# A helical minibinder against a helix-turn-helix domain protein

A phenylalanine near the start of a helix was the most distinctive residue of this site, on a target known as a helix-turn-helix domain protein. Around its aromatic ring lay a methionine, several charged side chains and a short polar loop.

Target sequence: MALKLARIESRLTQKQLADKIGVTQQTIAKWELGVSTPNHFKHMRAIERELNRPIDKLFSDLFCDRKPTA

Starting binder, 93 residues: SMSLQELIELLERIIDRAEKELDKEMELTPEERRRKSRIIARILKVLRRRYAEEGGGVELIEEVVDEVFEEPDDKSPSAKRLKELLLKYIRSQ

Predicted structure:
């Protein structure tokens, strides 16, 4: 969700963002759906540069350790 | 003293080297790859927090890596090796 909103705010299509990052459009789609997250630090940094947002604001699942079940 | 941007660029070089060497040494399972991704993302988050609180240079990167790897729940060979490689390349700076 947050990644998709940031991409749309930057006026980029999935393909345009993918081209700027150096990944496939399908990879961007999977990231936006939460199916996967960036595998390499270089991709995390490229995303931050293109969307002008810290990675922790774009991918909360990467920083959300398992919450204790209440 | 280093700016945060300079420190992040140094961190980027260190992590890139460690990732490349780890890929040469091991074939990570999907779970191991997700764990690696969480670890390296957490290093960046902790570095930004610590820098905002106290500033610092190269020595801060080592402290951040030590902090991130304090969690005892990850004893996998790949996580242990990633820590070793990171420390090796930090100390070669």
């Amino acid at each position: 969700m947050a990644l998709k909103l940031a991409r749309i705010e930057s006026r980029l299509t999935q393909k345009q963002l993918a081209d700027k990052i150096g990944v496939t459009q399908q990879t961007i789609a999977k990231w936006e759906l939460g199916v996967s997250t960036p595998n390499h630090f270089k991709h995390m940094r490229a995303i931050e540069r293109e969307l002008n947002r810290p990675i922790d604001k774009l991918f909360s699942d990467l920083f959300c350790d398992r919450k204790p079940t209440a | 003293s280093m700016s945060l941007q300079e420190l992040i660029e140094l961190l980027e070089r260190i992590i890139d080297r460690a990732e490349k060497e780890l890929d040469k040494e091991m074939e990570l399972t999907p779970e191991e790859r997700r764990r690696k991704s969480r670890i390296i993302a957490r290093i960046l988050k902790v570095l930004r927090r610590r820098y905002a609180e106290e500033g610092g240079g190269v020595e801060l990167i080592e402290e951040v890596v030590d902090e991130v790897f304090e969690e005892p729940d990850d004893k996998s060979p790949s996580a242990k090796r990633l820590k070793e490689l990171l420390l090796k390349y930090i100390r070669s700076q």

All structures were models, and every effect on binding was computed from them rather than measured. Each design was built from, and compared with, the parent sequence, meaning the best one up to that point.

## The first helix and the hydrophobic patch

The first design carried E12D. The binder's Glu12 had packed against the target's Phe41 and Arg45 and formed salt bridges with Arg45 and Arg49. The edit was predicted to be deleterious. Asp12 kept only the Phe41 contact, probably because aspartate, one methylene shorter, could not carry its charge out to the arginines.

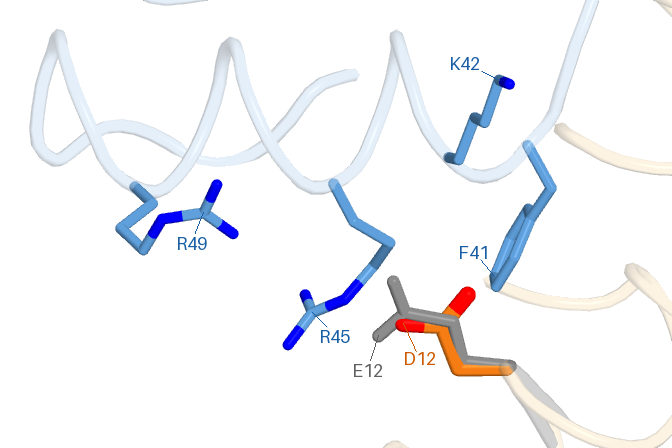
E12D beside the target's Phe41, Arg45 and Arg49, with the old side chain gray, the new one orange and target residues blue. Each close-up shows one of several predicted models, with close polar atoms joined by dashes; the text goes by what most predictions agree on, which may be fewer bonds.

E12D+E19D+D73E shortened Glu12 again, along with Glu19, which had rested on the target's His40 and hydrogen-bonded to the Phe41 backbone; the binder's Asp73 had no steady contact. This design was predicted to bind far more weakly. Asp12 met the target's Lys42 in place of the arginines, and Asp19 traded the backbone bond for one to His40. Lost reach at both positions may have contributed.

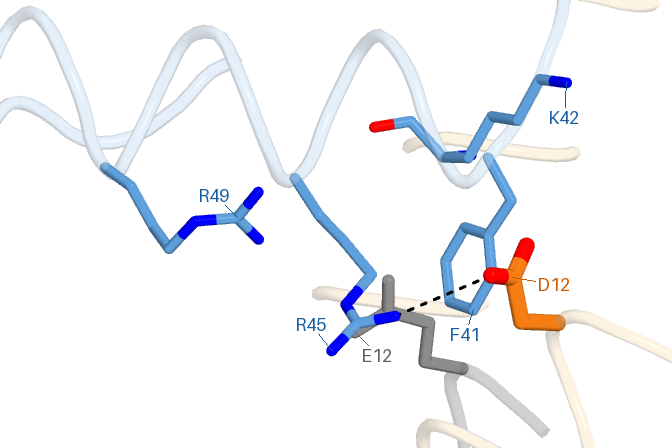
E12D with the target's Phe41, Lys42, Arg45 and Arg49.

On the binder's second helix, A41S added a hydroxyl to an alanine nestled against the target's Met44 and Phe63. The calculation disfavored it. Serine touched the same residues, so the likely cost was placing a polar group among nonpolar ones without a hydrogen-bond partner.

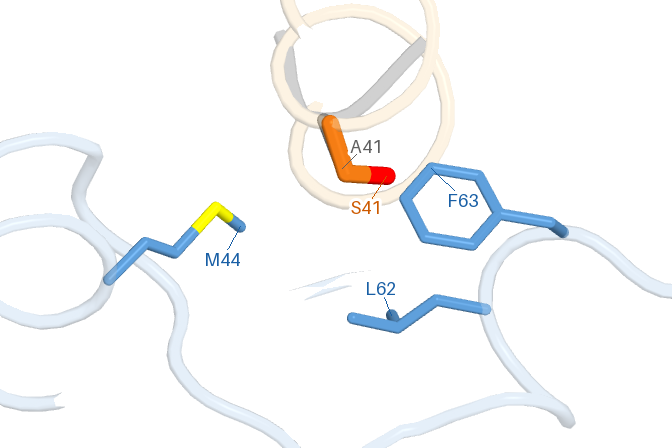
A41S with the target's Met44, Leu62 and Phe63.

E12W+I40W replaced both the salt-bridging Glu12 and Ile40, which had lain against the target's His40, Phe41 and Met44. The pair underperformed badly in silico. Both tryptophans reached Phe41, but position 12 lost its salt bridges and the binder's Ala41 left Met44. A new salt bridge from the binder's Glu9 to Arg45 apparently could not offset the lost pairing or the added bulk.

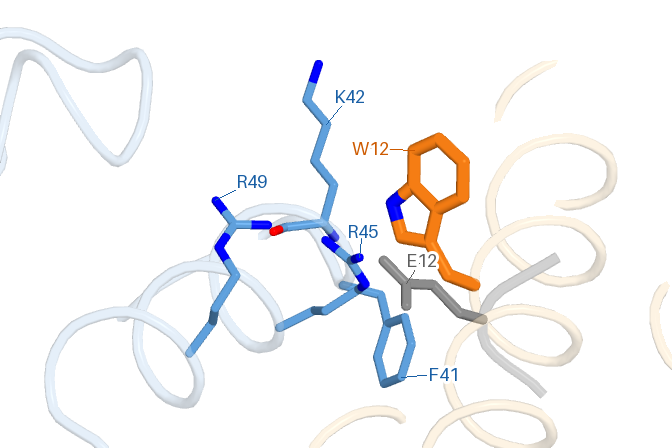
E12W with the target's Phe41, Lys42, Arg45 and Arg49.

L44W enlarged a binder leucine that had packed on the target's Phe41. It was predicted to bind worse. Tryptophan added contacts with the target's Arg45 and Glu48, yet the binder's Glu12 lost Arg49 and Glu19 lost its backbone bond. The large ring may have gained local contacts by displacing its neighbors.

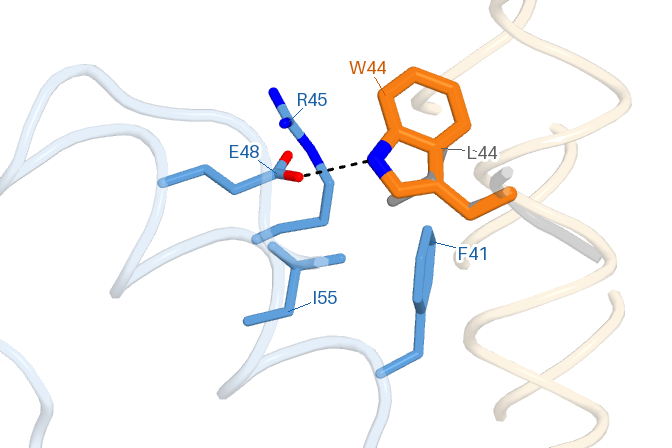
L44W with the target's Phe41, Arg45, Glu48 and Ile55.

## The polar loop and the edges of the site

S37G removed the binder side chain at a position that had hydrogen-bonded to the backbone of the target's Pro38. This was predicted to be beneficial, and it entered the parent sequence. Gly37 only grazed the target's Pro38, Asn39, Met44 and Leu62. Room may have been worth more here than a hydrogen bond.

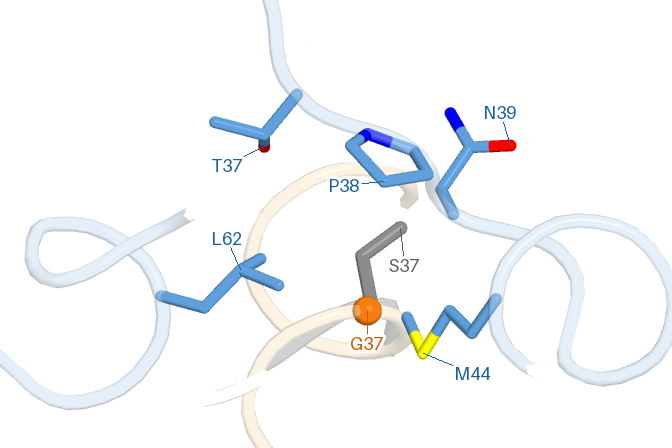
S37G with the target's Pro38, Asn39, Met44 and Leu62.

E19A+R34K+K45Y altered Glu19, bonded to the target's Phe41 backbone; Arg34, which brushed Lys67; and Lys45, which lay against Asp56 and Phe63. The calculation strongly disfavored the combination. Tyr45 kept the lysine's neighbors, but Ala19 made no steady contact and the binder's Glu12 lost Arg49. Removing the backbone bond was a plausible cause, though it was not tested alone.

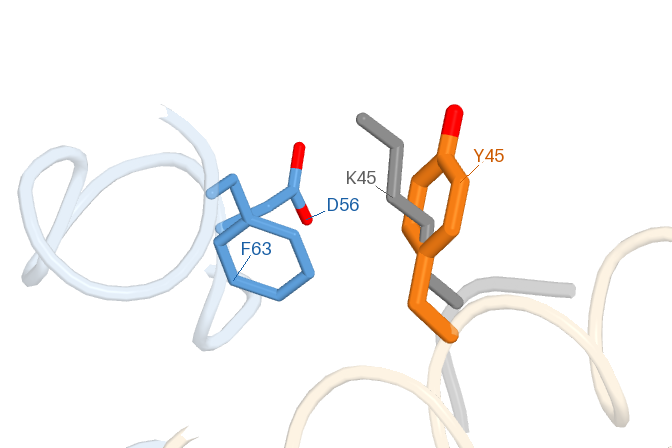
K45Y with the target's Asp56 and Phe63.

E9D shortened a binder glutamate that had no steady partner on the target. The edit was predicted to be neutral and was not kept. Asp9 likewise stayed clear of the target. Glu12 lost its bridge to the target's Arg49 here too, suggesting that this bridge alone was not decisive.

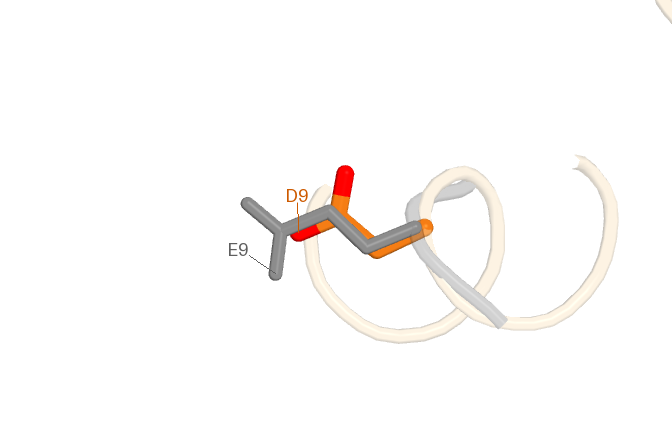
E9D, with no target residue close enough to be drawn.

G37Y+L44I put a ring at Gly37, which had skimmed the target's loop, and reshaped Leu44, which had leaned on Phe41. Binding was predicted to be much weaker. Tyr37 reached the target's Phe41, Met44, Ile55 and Phe63 and hydrogen-bonded to Glu48, but the binder shifted, pulling its Leu11 and Glu12 off Phe41. The tyrosine probably did not fit the original arrangement, although Ile44 may have shared the blame.

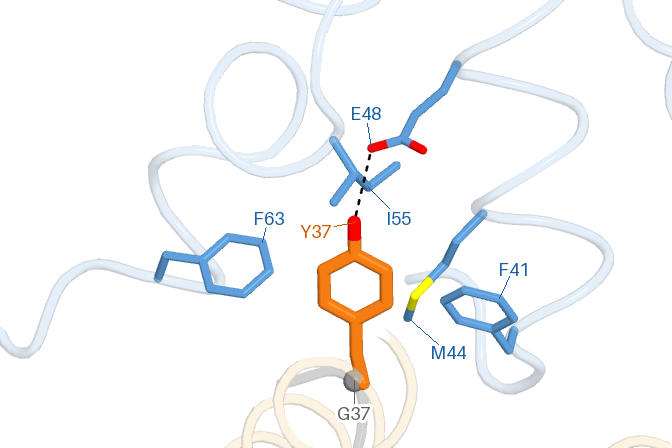
G37Y, with the old binder laid onto the new pose, beside the target's Phe41, Met44, Glu48, Ile55 and Phe63.

E19I+R34N+K36I changed Glu19 and Lys36, hydrogen-bonded to the target's backbone at Phe41 and Asn39 respectively, plus the peripheral Arg34. The design fared far worse in silico. The modelling could not place it reliably, so its contacts were unknown. Isoleucine side chains cannot hydrogen-bond, which offered one possible explanation.

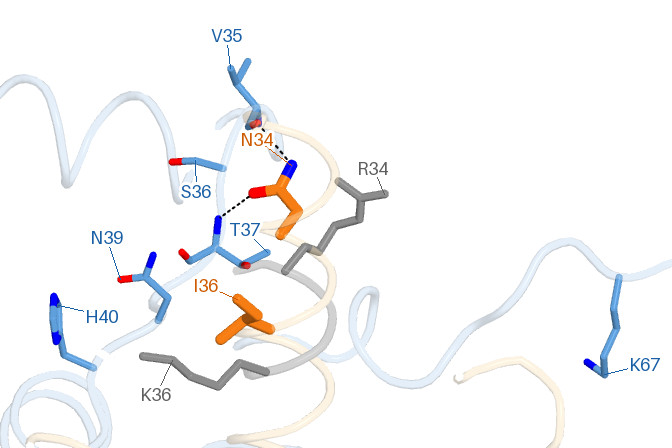
R34N+K36I near the target's Thr37, Asn39, His40 and Lys67.

In I8L+R38K, the binder's Ile8 had touched the target's Arg45, and Arg38 had touched Leu62. The design was predicted to bind more tightly and became the parent sequence. Both contacts survived, Lys38 added a hydrogen bond to the target's Cys64 backbone, and the binder's Leu44 gained Arg45 and Ile55. Either the new bond or the fuller packing could have helped.

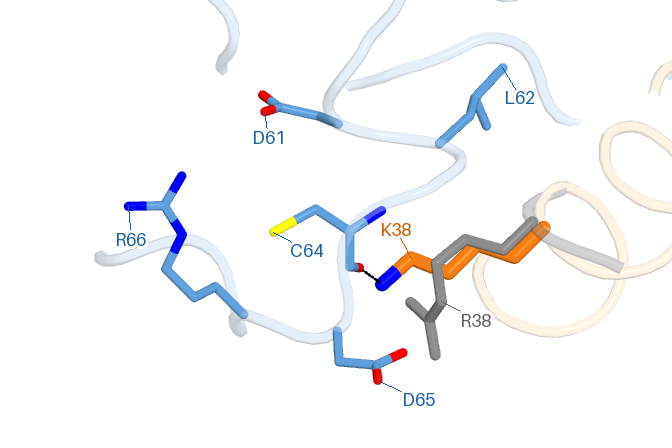
R38K with the target's Leu62, Cys64 and Asp65.

## The face of the second helix

I40R introduced a charge where the binder's isoleucine had covered the target's His40, Phe41 and Met44. It was predicted to be strongly deleterious. Arg40 bonded to the target's Asn39 backbone, but the binder moved: Leu11 left Phe41, and Glu12 lost its Arg45 packing and Arg49 bridge. A long, charged side chain seemed ill suited to this nonpolar spot.

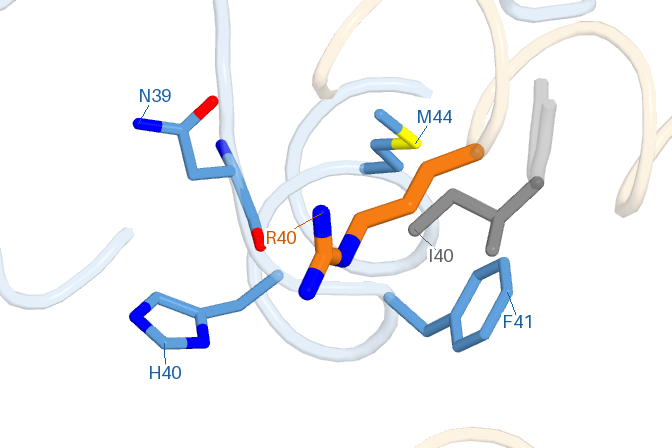
I40R with the target's Asn39, His40, Phe41 and Met44.

G37L+K38V replaced the glycine beside the target's loop and the lysine that had engaged Leu62 and the Cys64 backbone. The calculation disfavored this heavily. No trustworthy binding arrangement emerged. Crowding at position 37 would agree with the tyrosine result, but valine also could not make the lysine's hydrogen bond.

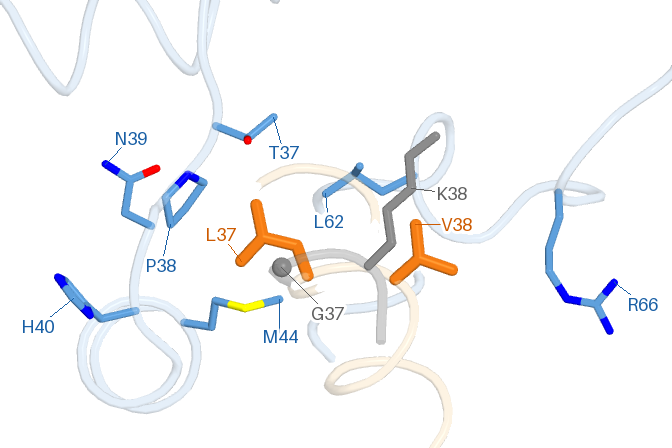
G37L+K38V near the target's Pro38, Asn39, Met44 and Leu62.

R33K+E63K changed Arg33, which had scarcely reached the target's Asn39, and Glu63, which had no steady contact on the binder's third helix. This design outperformed the parent sequence in silico and replaced it. Lys33 settled against Asn39 and the binder's Glu19 regained packing on His40, while Lys63 stayed off the target. A snugger fit along the loop may have helped, but neither edit was isolated.

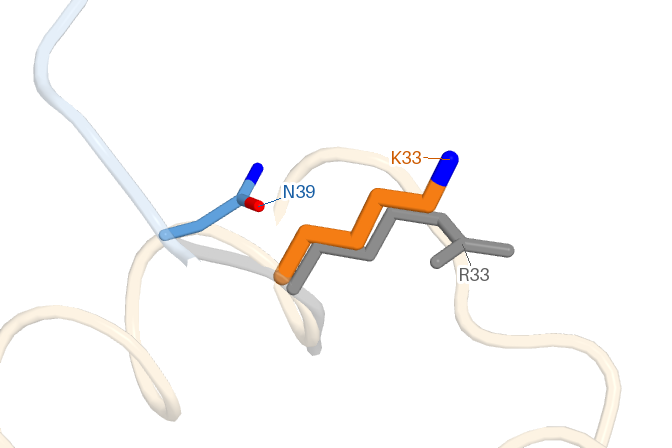
R33K with the target's Asn39.

K36R+L44I+R48A altered Lys36, bonded to the target's Asn39 backbone; Leu44, resting on Phe41, Arg45 and Ile55; and Arg48, salt-bridged to the target's Glu48 despite lying near the like-charged Arg45. It was predicted to bind much worse. Arg36 kept its backbone bond and added another to Asn39, but Ile44 exchanged Arg45 and Ile55 for Met44, and Ala48 had no steady partner. The missing salt bridge and altered packing were both plausible costs.

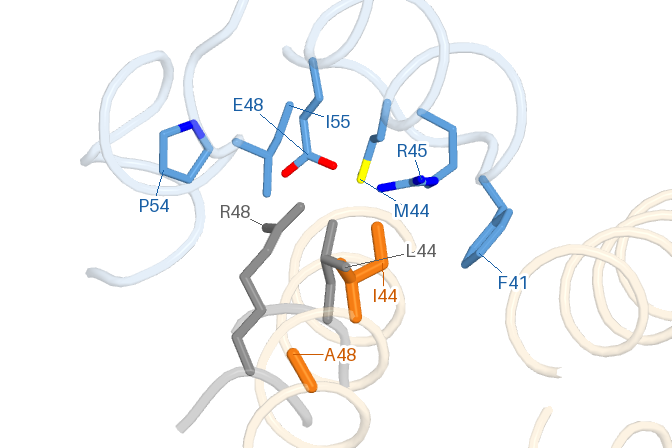
L44I+R48A with the target's Phe41, Met44, Arg45, Glu48 and Ile55.

I40L+P72M+S76T changed Ile40, seated on the target's His40, Phe41 and Met44, together with Pro72 and Ser76, neither in steady contact. The calculation favored it, and all three edits were kept. Leu40 stayed on Phe41 and Met44 but released His40, which gained a hydrogen bond from the binder's Glu19. Leucine may have fitted better, though the other edits could have acted through the binder's fold.

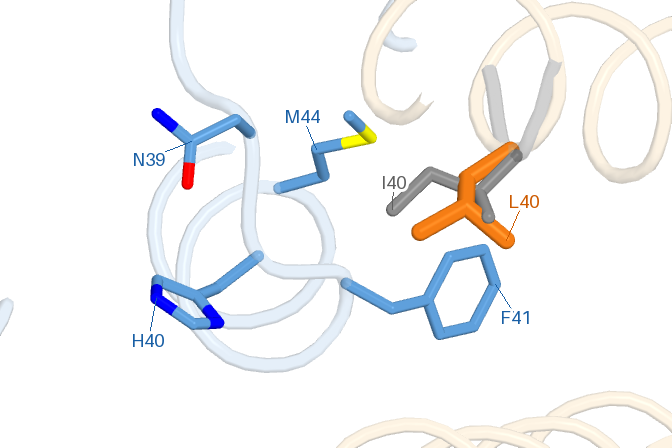
I40L with the target's His40, Phe41 and Met44.

## The whole interface

That design was the best overall, combining I8L+R33K+S37G+R38K+I40L+E63K+P72M+S76T. Its interface was modelled with confidence, and it was predicted to bind far better than the starting binder.

Final sequence: SMSLQELLELLERIIDRAEKELDKEMELTPEEKRRKGKILARILKVLRRRYAEEGGGVELIEKVVDEVFEEMDDKTPSAKRLKELLLKYIRSQ

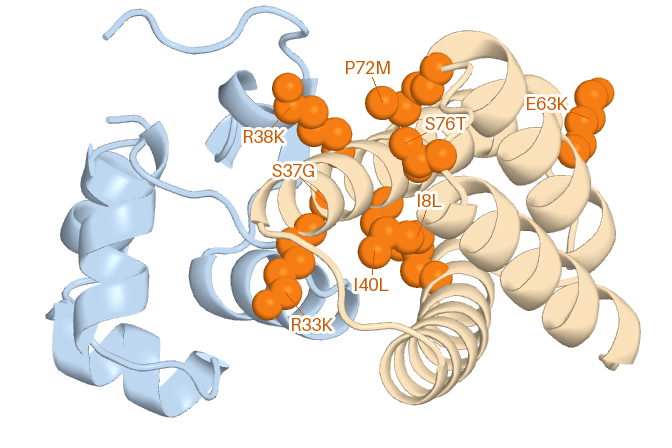
The final complex, with the target pale blue, the binder pale orange and side chains that differ from the start as orange spheres.

The predictions favored medium-sized aliphatic side chains around the target's Phe41 and Met44, supplied by the binder's Leu11, Ile15, Leu40 and Leu44. They also favored a small nonpolar Ala41 against the target's Met44 and Phe63, and glycine at binder position 37.

Around this core, the calculations preferred polar side chains with reach: Glu12 for the target's Arg45 and Arg49, and Glu19 for His40 and the Phe41 backbone. Lys33 and Lys36 at the target's Asn39, Lys38 at its Cys64 backbone and Arg48 at its Glu48 completed the favored design, although their support came only from combined edits.

The predictions argued against shortening Glu12, placing a hydroxyl at binder position 41 or arginine at 40, and using designs with bulky residues at 37 or tryptophan at 12, 40 or 44. Large side chains often made new contacts while the modelled interface lost others elsewhere.